# Substitutions in a minibinder against a DUF86 domain-containing protein

The target, a DUF86 domain-containing protein from the Bacteroidota/Chlorobiota group: MSKRKPDVYLQDILESIKHIQTFLDGVSENEFYKNVEKQDAVLRRLEIIGEAVKHLPEEIRENHPDIPWRQIAGIRDIIIHEYFGVTLEMIWVVTTEDILDLKTKVEELIKSNH

The starting design, an 88-residue minibinder: MVDYDEVEDRLGDLFKEGLYYLSLVLKYYRKGDLESFREAVEDFYSVYDEFKELGDYLYSKRPAAVKFLGKYGNMPKRKVEELERRVQ

Backbone model:
């Protein structure tokens, strides 16, 4: 049995962020708006991140209150709404701005836990 | 005894409700239905004001959540303001 269960979920988050960065490498905002395949791939990775966050121990979330854990956990529900209007702009900002901050913080969490 | 998780969830619900009213604002703008457009705009601002007040209340206890939702709550507000200018 793994003694590093939180590390598994933190690695899942980090891997998903790296995939998003790969999907968007060299992609402009206008190109993203026109590419349904990349939009779907990014949304899938955001959902994986949200699920991984849900499995993190409460202690990790409580010790890092600078990360909006509850919003990340439900990030698909926050961004994608049945009355679709500005969702793509929000996805773009999340994946080009907020996810970079999350990546840095997850990398620090992994280092401190090793 | 305030359950800040419930307050945070309510803030997220207000954010989603704002997106719903934005979708109506966009719908009626595109249709040229000015009466319904103005009603949707009024509904949007009502929800946005409540969202802002609740965020201000919650900020001391959940600053990361408020900053995140506030950032994305400002996008619909700016869009509604833009559309209002185009109608006038």

The site combines nonpolar target residues (Pro68, Ile78, Val86, Met90, Val93, Val94) with charged and polar ones (Arg70, Gln71, Glu97, Asp98) and a loop bearing His81 and Tyr83. The binder meets it mainly with helices 1 and 3.

Every structure and binding outcome here is computed rather than measured. Each trial modifies the best design so far, and its substitutions are carried forward only if predicted binding improves.

## Trial 1: S23W/R62Y

In predicted binding, S23W/R62Y is a step backward from the starting design. Binder Ser23 lies against target Tyr83, and binder Arg62 sits in a loop near the like-charged target Arg70. The variant has no reliable placement on the target. Any relief of repulsion may be outweighed by the bulky new rings, but their effects cannot be separated.

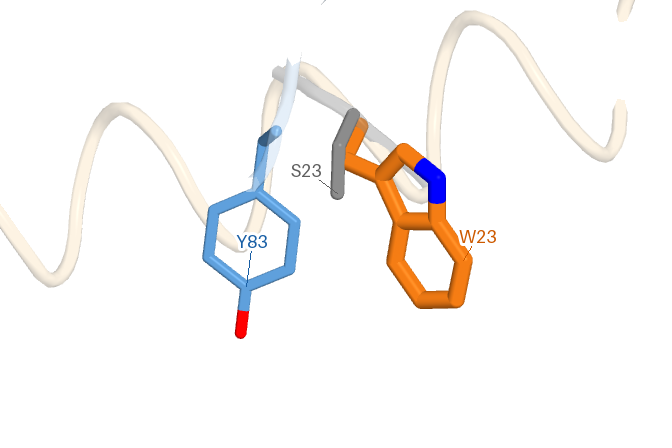
S23W beside target Tyr83, with the old side chain gray, the new one orange and target residues blue. In every panel, a dashed line is a polar contact in that particular model; the text counts only contacts that most of the models share.

## Trial 2: F68E

The interface predicted for F68E is much worse than that of the best design so far. Phe68, on binder helix 3, rests against target Pro68, Gln71 and Asp98. With glutamate, no dependable binding arrangement emerges. Losing the ring and bringing a negative charge near target Asp98 probably both hurt.

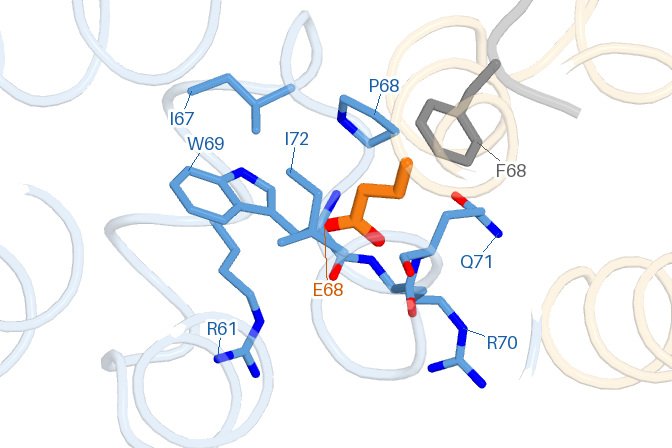
F68E, laid onto the earlier design's pose, near target Pro68, Arg70 and Gln71.

## Trial 3: A64N

For binding to the target, A64N is predicted to be detrimental. Binder Ala64 nestles against the target's Asp66, Ile67 and Pro68 loop, whereas asparagine keeps only Asp66. Binder Lys67 gains a salt bridge to target Asp101, but binder Glu8 and Tyr72 lose hydrogen bonds to target Gln71 and Val94, respectively. The larger, polar side chain seems to unsettle the fit.

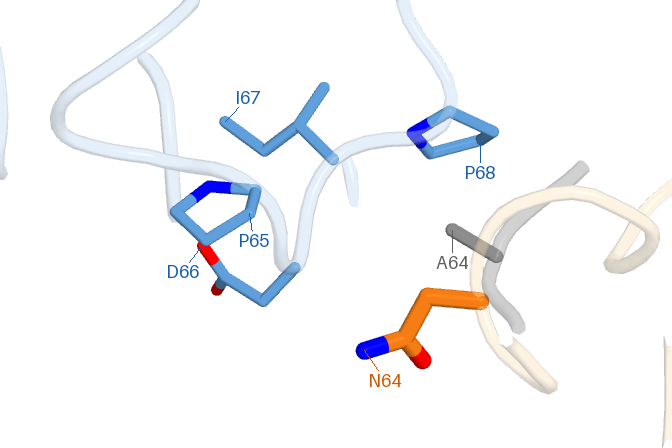
A64N beside target Pro65, Asp66, Ile67 and Pro68.

## Trial 4: E8L/L19S/Y72H

The E8L/L19S/Y72H variant should bind much less tightly than the best design so far. Binder Glu8 hydrogen-bonds to target Gln71, which leucine's side chain cannot do, and binder Leu19 only grazes the target. Binder Tyr72 covers target Met90, Val93 and Val94 and hydrogen-bonds to Asp98 and the Val94 backbone. Histidine may be too short for that job, but the variant's placement is uncertain and no substitution can be singled out.

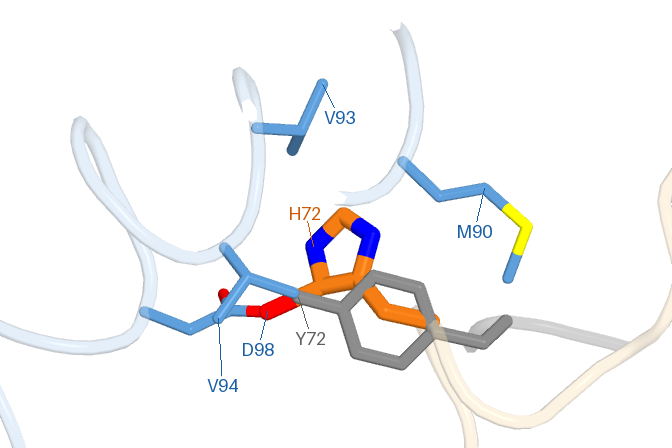
Y72H with target Met90, Val93, Val94 and Asp98.

## Trial 5: F68T/Y72W

In modelled binding, F68T/Y72W falls behind the best design so far. Both aromatic residues on this face of binder helix 3 change, and no convincing complex results. Threonine offers less surface to target Pro68, while tryptophan lacks tyrosine's hydroxyl for hydrogen bonding. Either could explain the loss.

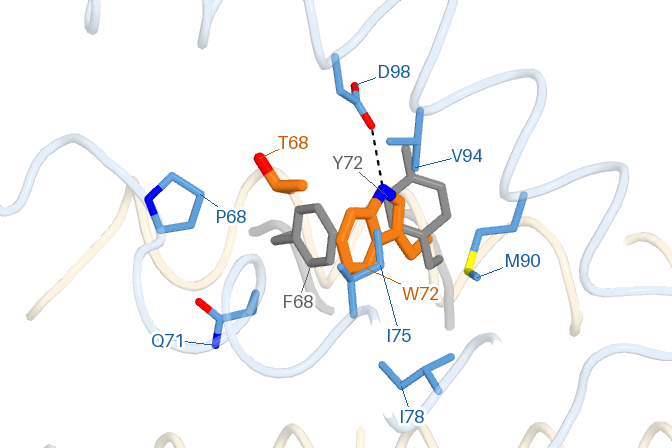
F68T/Y72W among target Pro68, Gln71, Met90, Val94 and Asp98.

## Trial 6: K16D/A64I

The predicted interface of K16D/A64I is far poorer than that of the best design so far. Binder Lys16 lies along target Asp77 and His81, where aspartate could meet a like charge. Isoleucine may crowd the target loop that binder Ala64 touches. Both explanations are tentative, since the variant cannot be placed reliably.

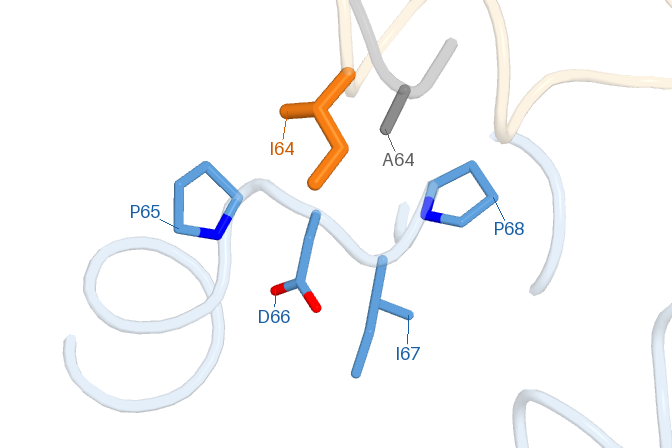
A64I, laid onto the earlier design's pose, beside target Asp66, Ile67 and Pro68.

## Trial 7: E8W/R62F/L69Y

E8W/R62F/L69Y is expected to harm binding. The original binder residues all sit around target Arg70 and Gln71, with Glu8 touching both and Leu69 touching Gln71. Three aromatic replacements leave the binding arrangement unresolved. This polar patch may not accommodate so much bulk, especially without the glutamate.

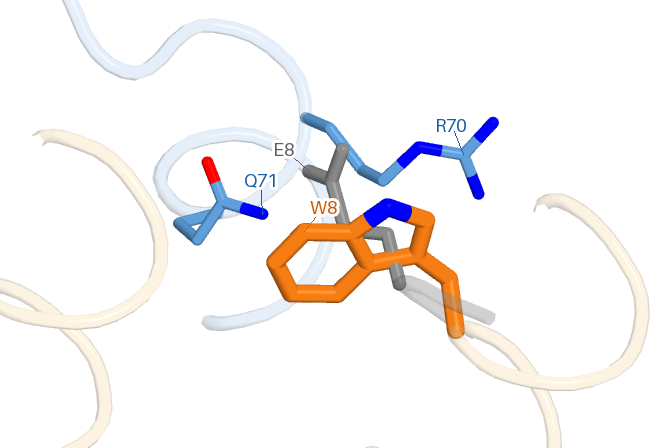
E8W beside target Arg70 and Gln71.

## Trial 8: K16T/L26Y/K71R

K16T/L26Y/K71R should bind less tightly than the best design so far. Binder Arg71 keeps lysine's salt bridges to target Glu97 and Asp98, and binder Tyr26 makes a new contact with target Phe84. However, binder Thr16 no longer reaches target Asp77, binder Ala64 loses target Ile67 and Pro68, and binder Glu8 loses its hydrogen bond. The losses apparently outweigh the gains.

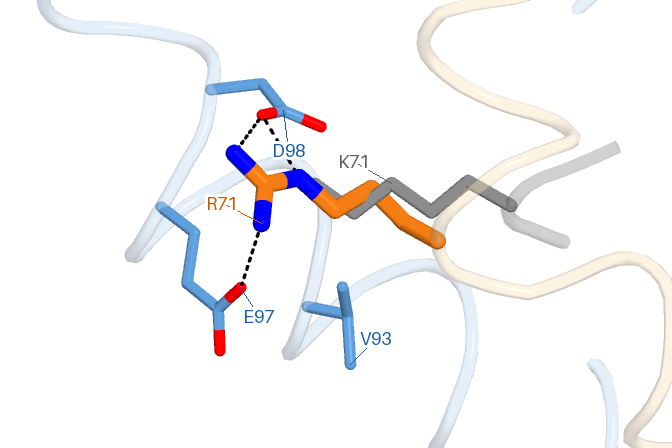
K71R with target Val93, Glu97 and Asp98.

## Trial 9: D5E/L69I/Y72R

In predicted binding, D5E/L69I/Y72R is a large step backward. Binder Asp5 forms a salt bridge with target Arg70, and binder Leu69 touches target Gln71; both replacements are conservative. Arginine in place of binder Tyr72 would put a charge over target Met90 and Val94. That makes it the likeliest cause, though it is not tested alone and the complex is poorly defined.

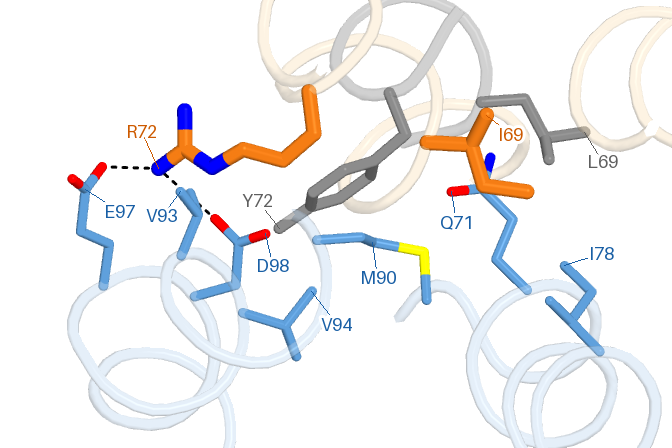
L69I/Y72R near target Gln71, Met90, Val94 and Asp98.

## Trial 10: K16I

The computed interface for K16I is worse than that of the best design so far. Binder Lys16 reaches target Asp77 and His81, while the isoleucine variant finds no trustworthy position. A long, positive side chain probably suits this acidic neighborhood, consistent with the trials that include aspartate or threonine here.

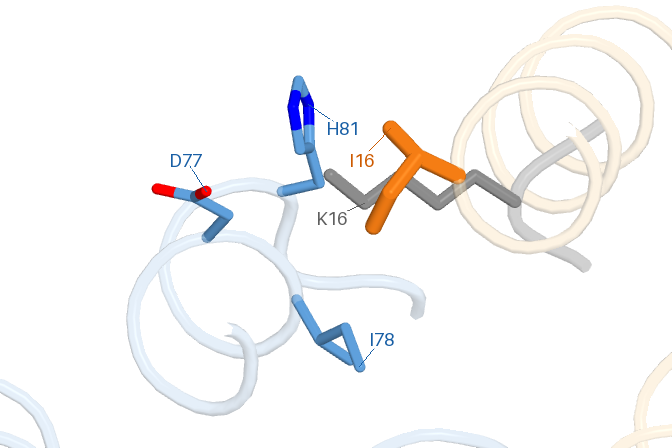
K16I with target Asp77, Ile78 and His81.

## Trial 11: G73A

For binding, G73A is predicted to be beneficial. Neither residue at this position in binder helix 3 makes steady contact with the target, although binder Leu19 now meets target Tyr83. Alanine favors helices more than glycine does, so it may steady the helix carrying binder Phe68 and Tyr72. G73A is carried forward.

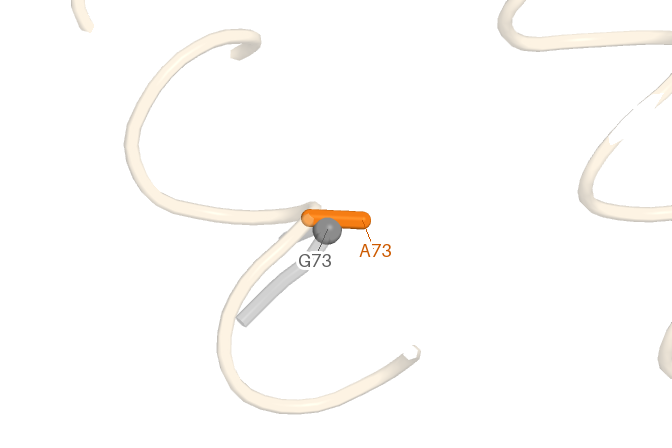
G73A, with no target residue close enough to be drawn.

## Trial 12: F15Y/L19M

F15Y/L19M should bind far less tightly than the best design so far. On binder helix 1, Phe15 contacts target Ile78 and Met90, and Leu19 contacts target Tyr83. The variant has no dependable placement, so contacts cannot explain why these modest changes cost so much.

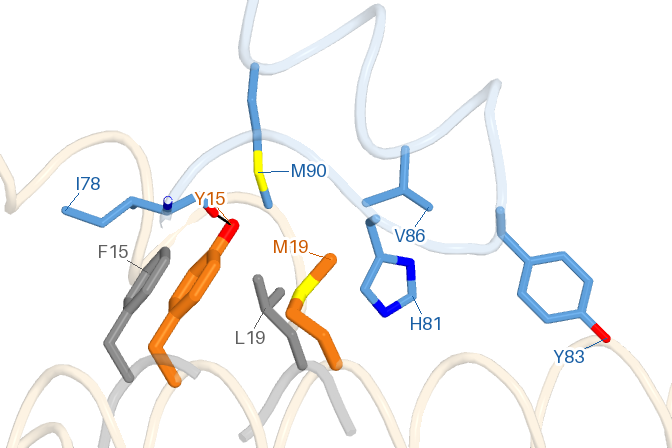
F15Y/L19M near target Ile78, His81, Tyr83, Val86 and Met90.

## Trial 13: F15Y/L19M/G55A

In predicted binding, F15Y/L19M/G55A improves on the best design so far. Binder Tyr15 retains contact with target Ile78 and adds hydrogen bonds to its backbone and to His81. Binder Met19 trades target Tyr83 for His81 and Met90, and binder Phe68 gains target Ile75 and Ile78. Binder Glu8 takes over Asp5's salt bridge to target Arg70.

Only G55A distinguishes this trial from the previous one, yet it makes no steady target contact. It plausibly firms up binder helix 2, letting the other two residues engage. All three are carried forward.

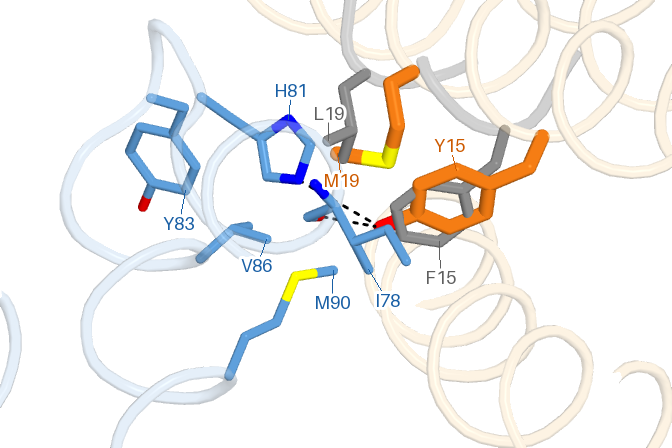
F15Y/L19M among target Ile78, His81, Tyr83, Val86 and Met90.

## Trial 14: Y15H/A65Y/M75V

The interface predicted for Y15H/A65Y/M75V is much worse than that of the best design so far. Binder His15 still touches target Ile78 but lacks tyrosine's hydrogen bonds, and binder Val75, shorter than methionine, loses target Val93. Binder Tyr65 presses against target Pro68 and Gln71, which alanine only brushed. The whole binder shifts, and all three changes may contribute.

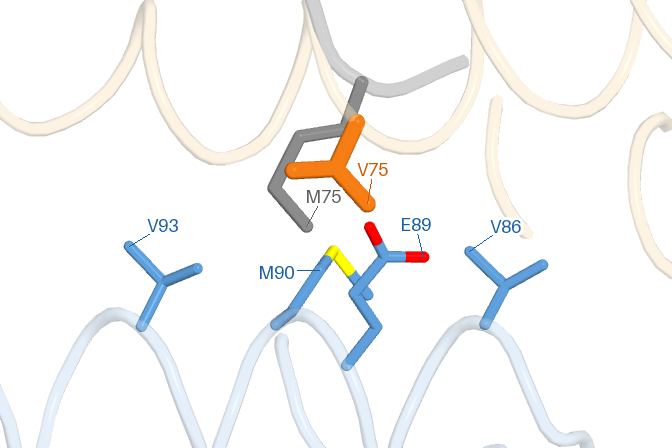
M75V with target Val86, Glu89, Met90 and Val93.

## Trial 15: L22F

For binding, L22F is predicted to be roughly neutral. Binder Leu22 now only skims target Val86, whereas phenylalanine lies against Gly85 and Val86. The added contact brings no clear advantage, so leucine stays.

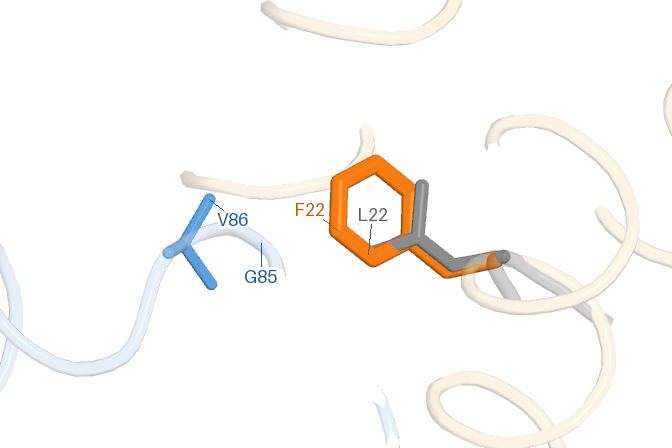
L22F beside target Gly85 and Val86.

## Trial 16: K71Y/K79E

K71Y/K79E should bind much less tightly than the best design so far. Binder Lys71 forms salt bridges with target Glu97 and Asp98, and binder Lys79 touches target Tyr83. The variant cannot be positioned with confidence. Tyrosine cannot replace those salt bridges, a likely cost, though the charge reversal may also matter.

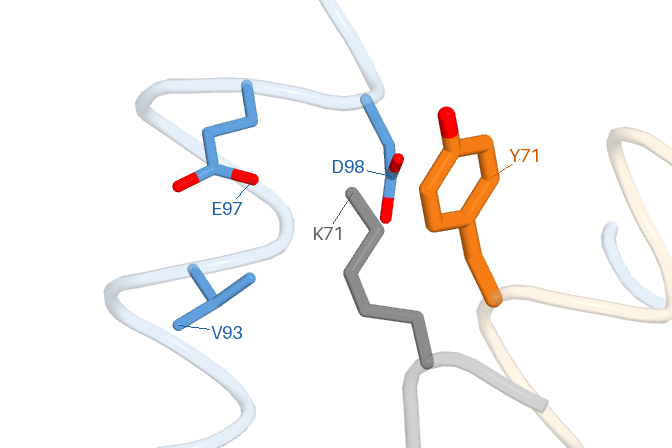
K71Y, laid onto the earlier design's pose, near target Val93, Glu97 and Asp98.

## Trial 17: A65I

In modelled binding, A65I is a step backward. Isoleucine at this binder position makes fuller contact with target Pro68 and Gln71 than alanine does, but neighboring binder Ala64 loses target Pro68. The same loss accompanied tyrosine here, suggesting that bulk props the helix away from the target loop.

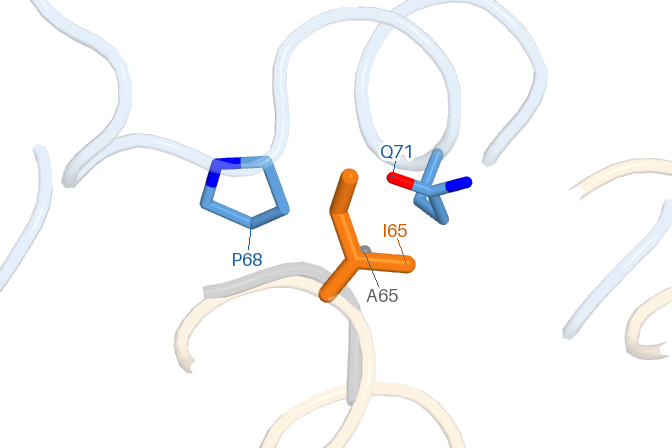
A65I beside target Pro68 and Gln71.

## Trial 18: L22F/L26I

The predicted interface of L22F/L26I is better than that of the best design so far. Binder Phe22 now contacts target Tyr83 and Val86, binder Ile26 keeps leucine's contact with target Tyr83, and binder Arg30 joins them at that ring. Because L22F alone was neutral, L26I makes the difference in this setting, perhaps because its branched shape helps enclose the tyrosine. Both are carried forward.

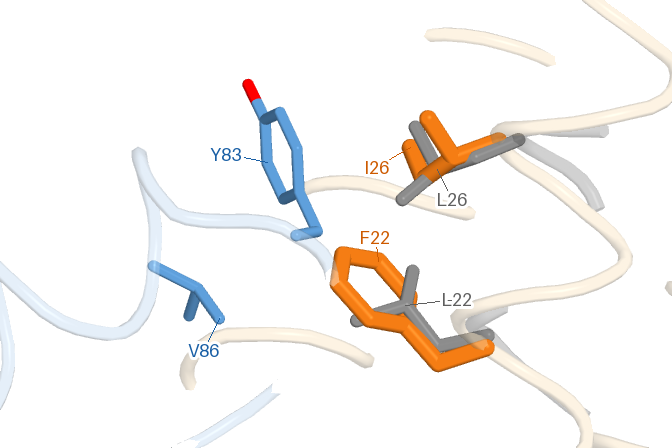
L22F/L26I with target Tyr83 and Val86.

## Trial 19: I26L/S46E

I26L/S46E is predicted to be detrimental to binding. Binder Leu26 gives up target Tyr83 and only grazes Phe84, while binder Phe22 and Arg30 also lose that tyrosine. Position 46, on binder helix 2, has no steady target contact with either residue. Reverting to leucine is the likelier cause, though an indirect effect of glutamate remains possible.

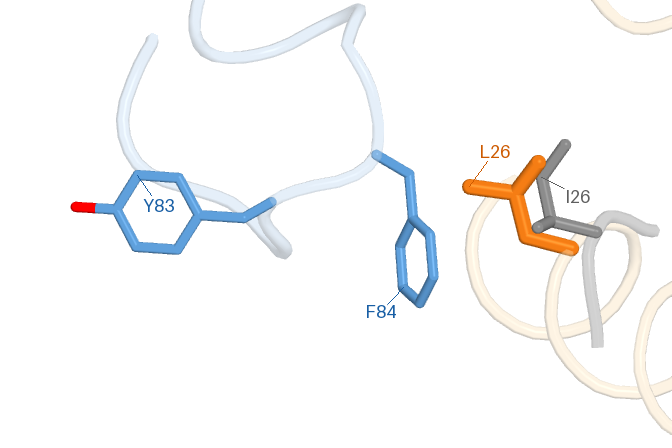
I26L near target Tyr83 and Phe84.

## The resulting design

The overall best design comes from trial 18 and carries F15Y/L19M/L22F/L26I/G55A/G73A. It is predicted to bind far better than the start, with a confidently modelled interface.

Its sequence: MVDYDEVEDRLGDLYKEGMYYFSLVIKYYRKGDLESFREAVEDFYSVYDEFKELADYLYSKRPAAVKFLGKYANMPKRKVEELERRVQ

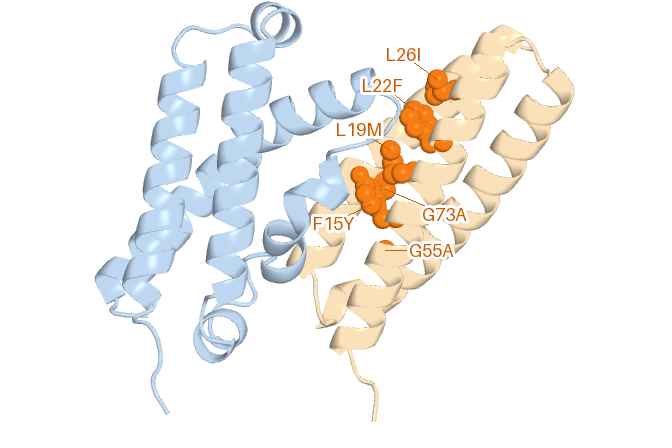
The whole final complex, with the target pale blue, the binder pale orange and side chains that differ from the start as orange spheres.

## What this target wants from a binder

On binder helix 3, the predictions favor phenylalanine at 68, tyrosine at 72 and methionine at 75 over the target's nonpolar surface, from Pro68 and Ile78 to Met90 and Val94. They also favor lysine at binder position 71, facing target Glu97 and Asp98, and alanine at 64 and 65, beside target Pro68.

On binder helix 1, they favor acids at 8 and 9 for target Arg70, and lysine over isoleucine at 16. Binder Tyr15 and Met19 suit the region around target His81, provided Ala55 accompanies them. Binder Phe22, Ile26 and Arg30 together enclose target Tyr83.

The predictions disfavor acid at binder position 68 and bulk at 64 or 65, and every variant replacing binder Tyr72 or Lys71 fared worse, though always alongside other changes. Away from the target surface, they favor alanine over glycine at binder positions 55 and 73, probably because steadier helices hold the contacting side chains in place.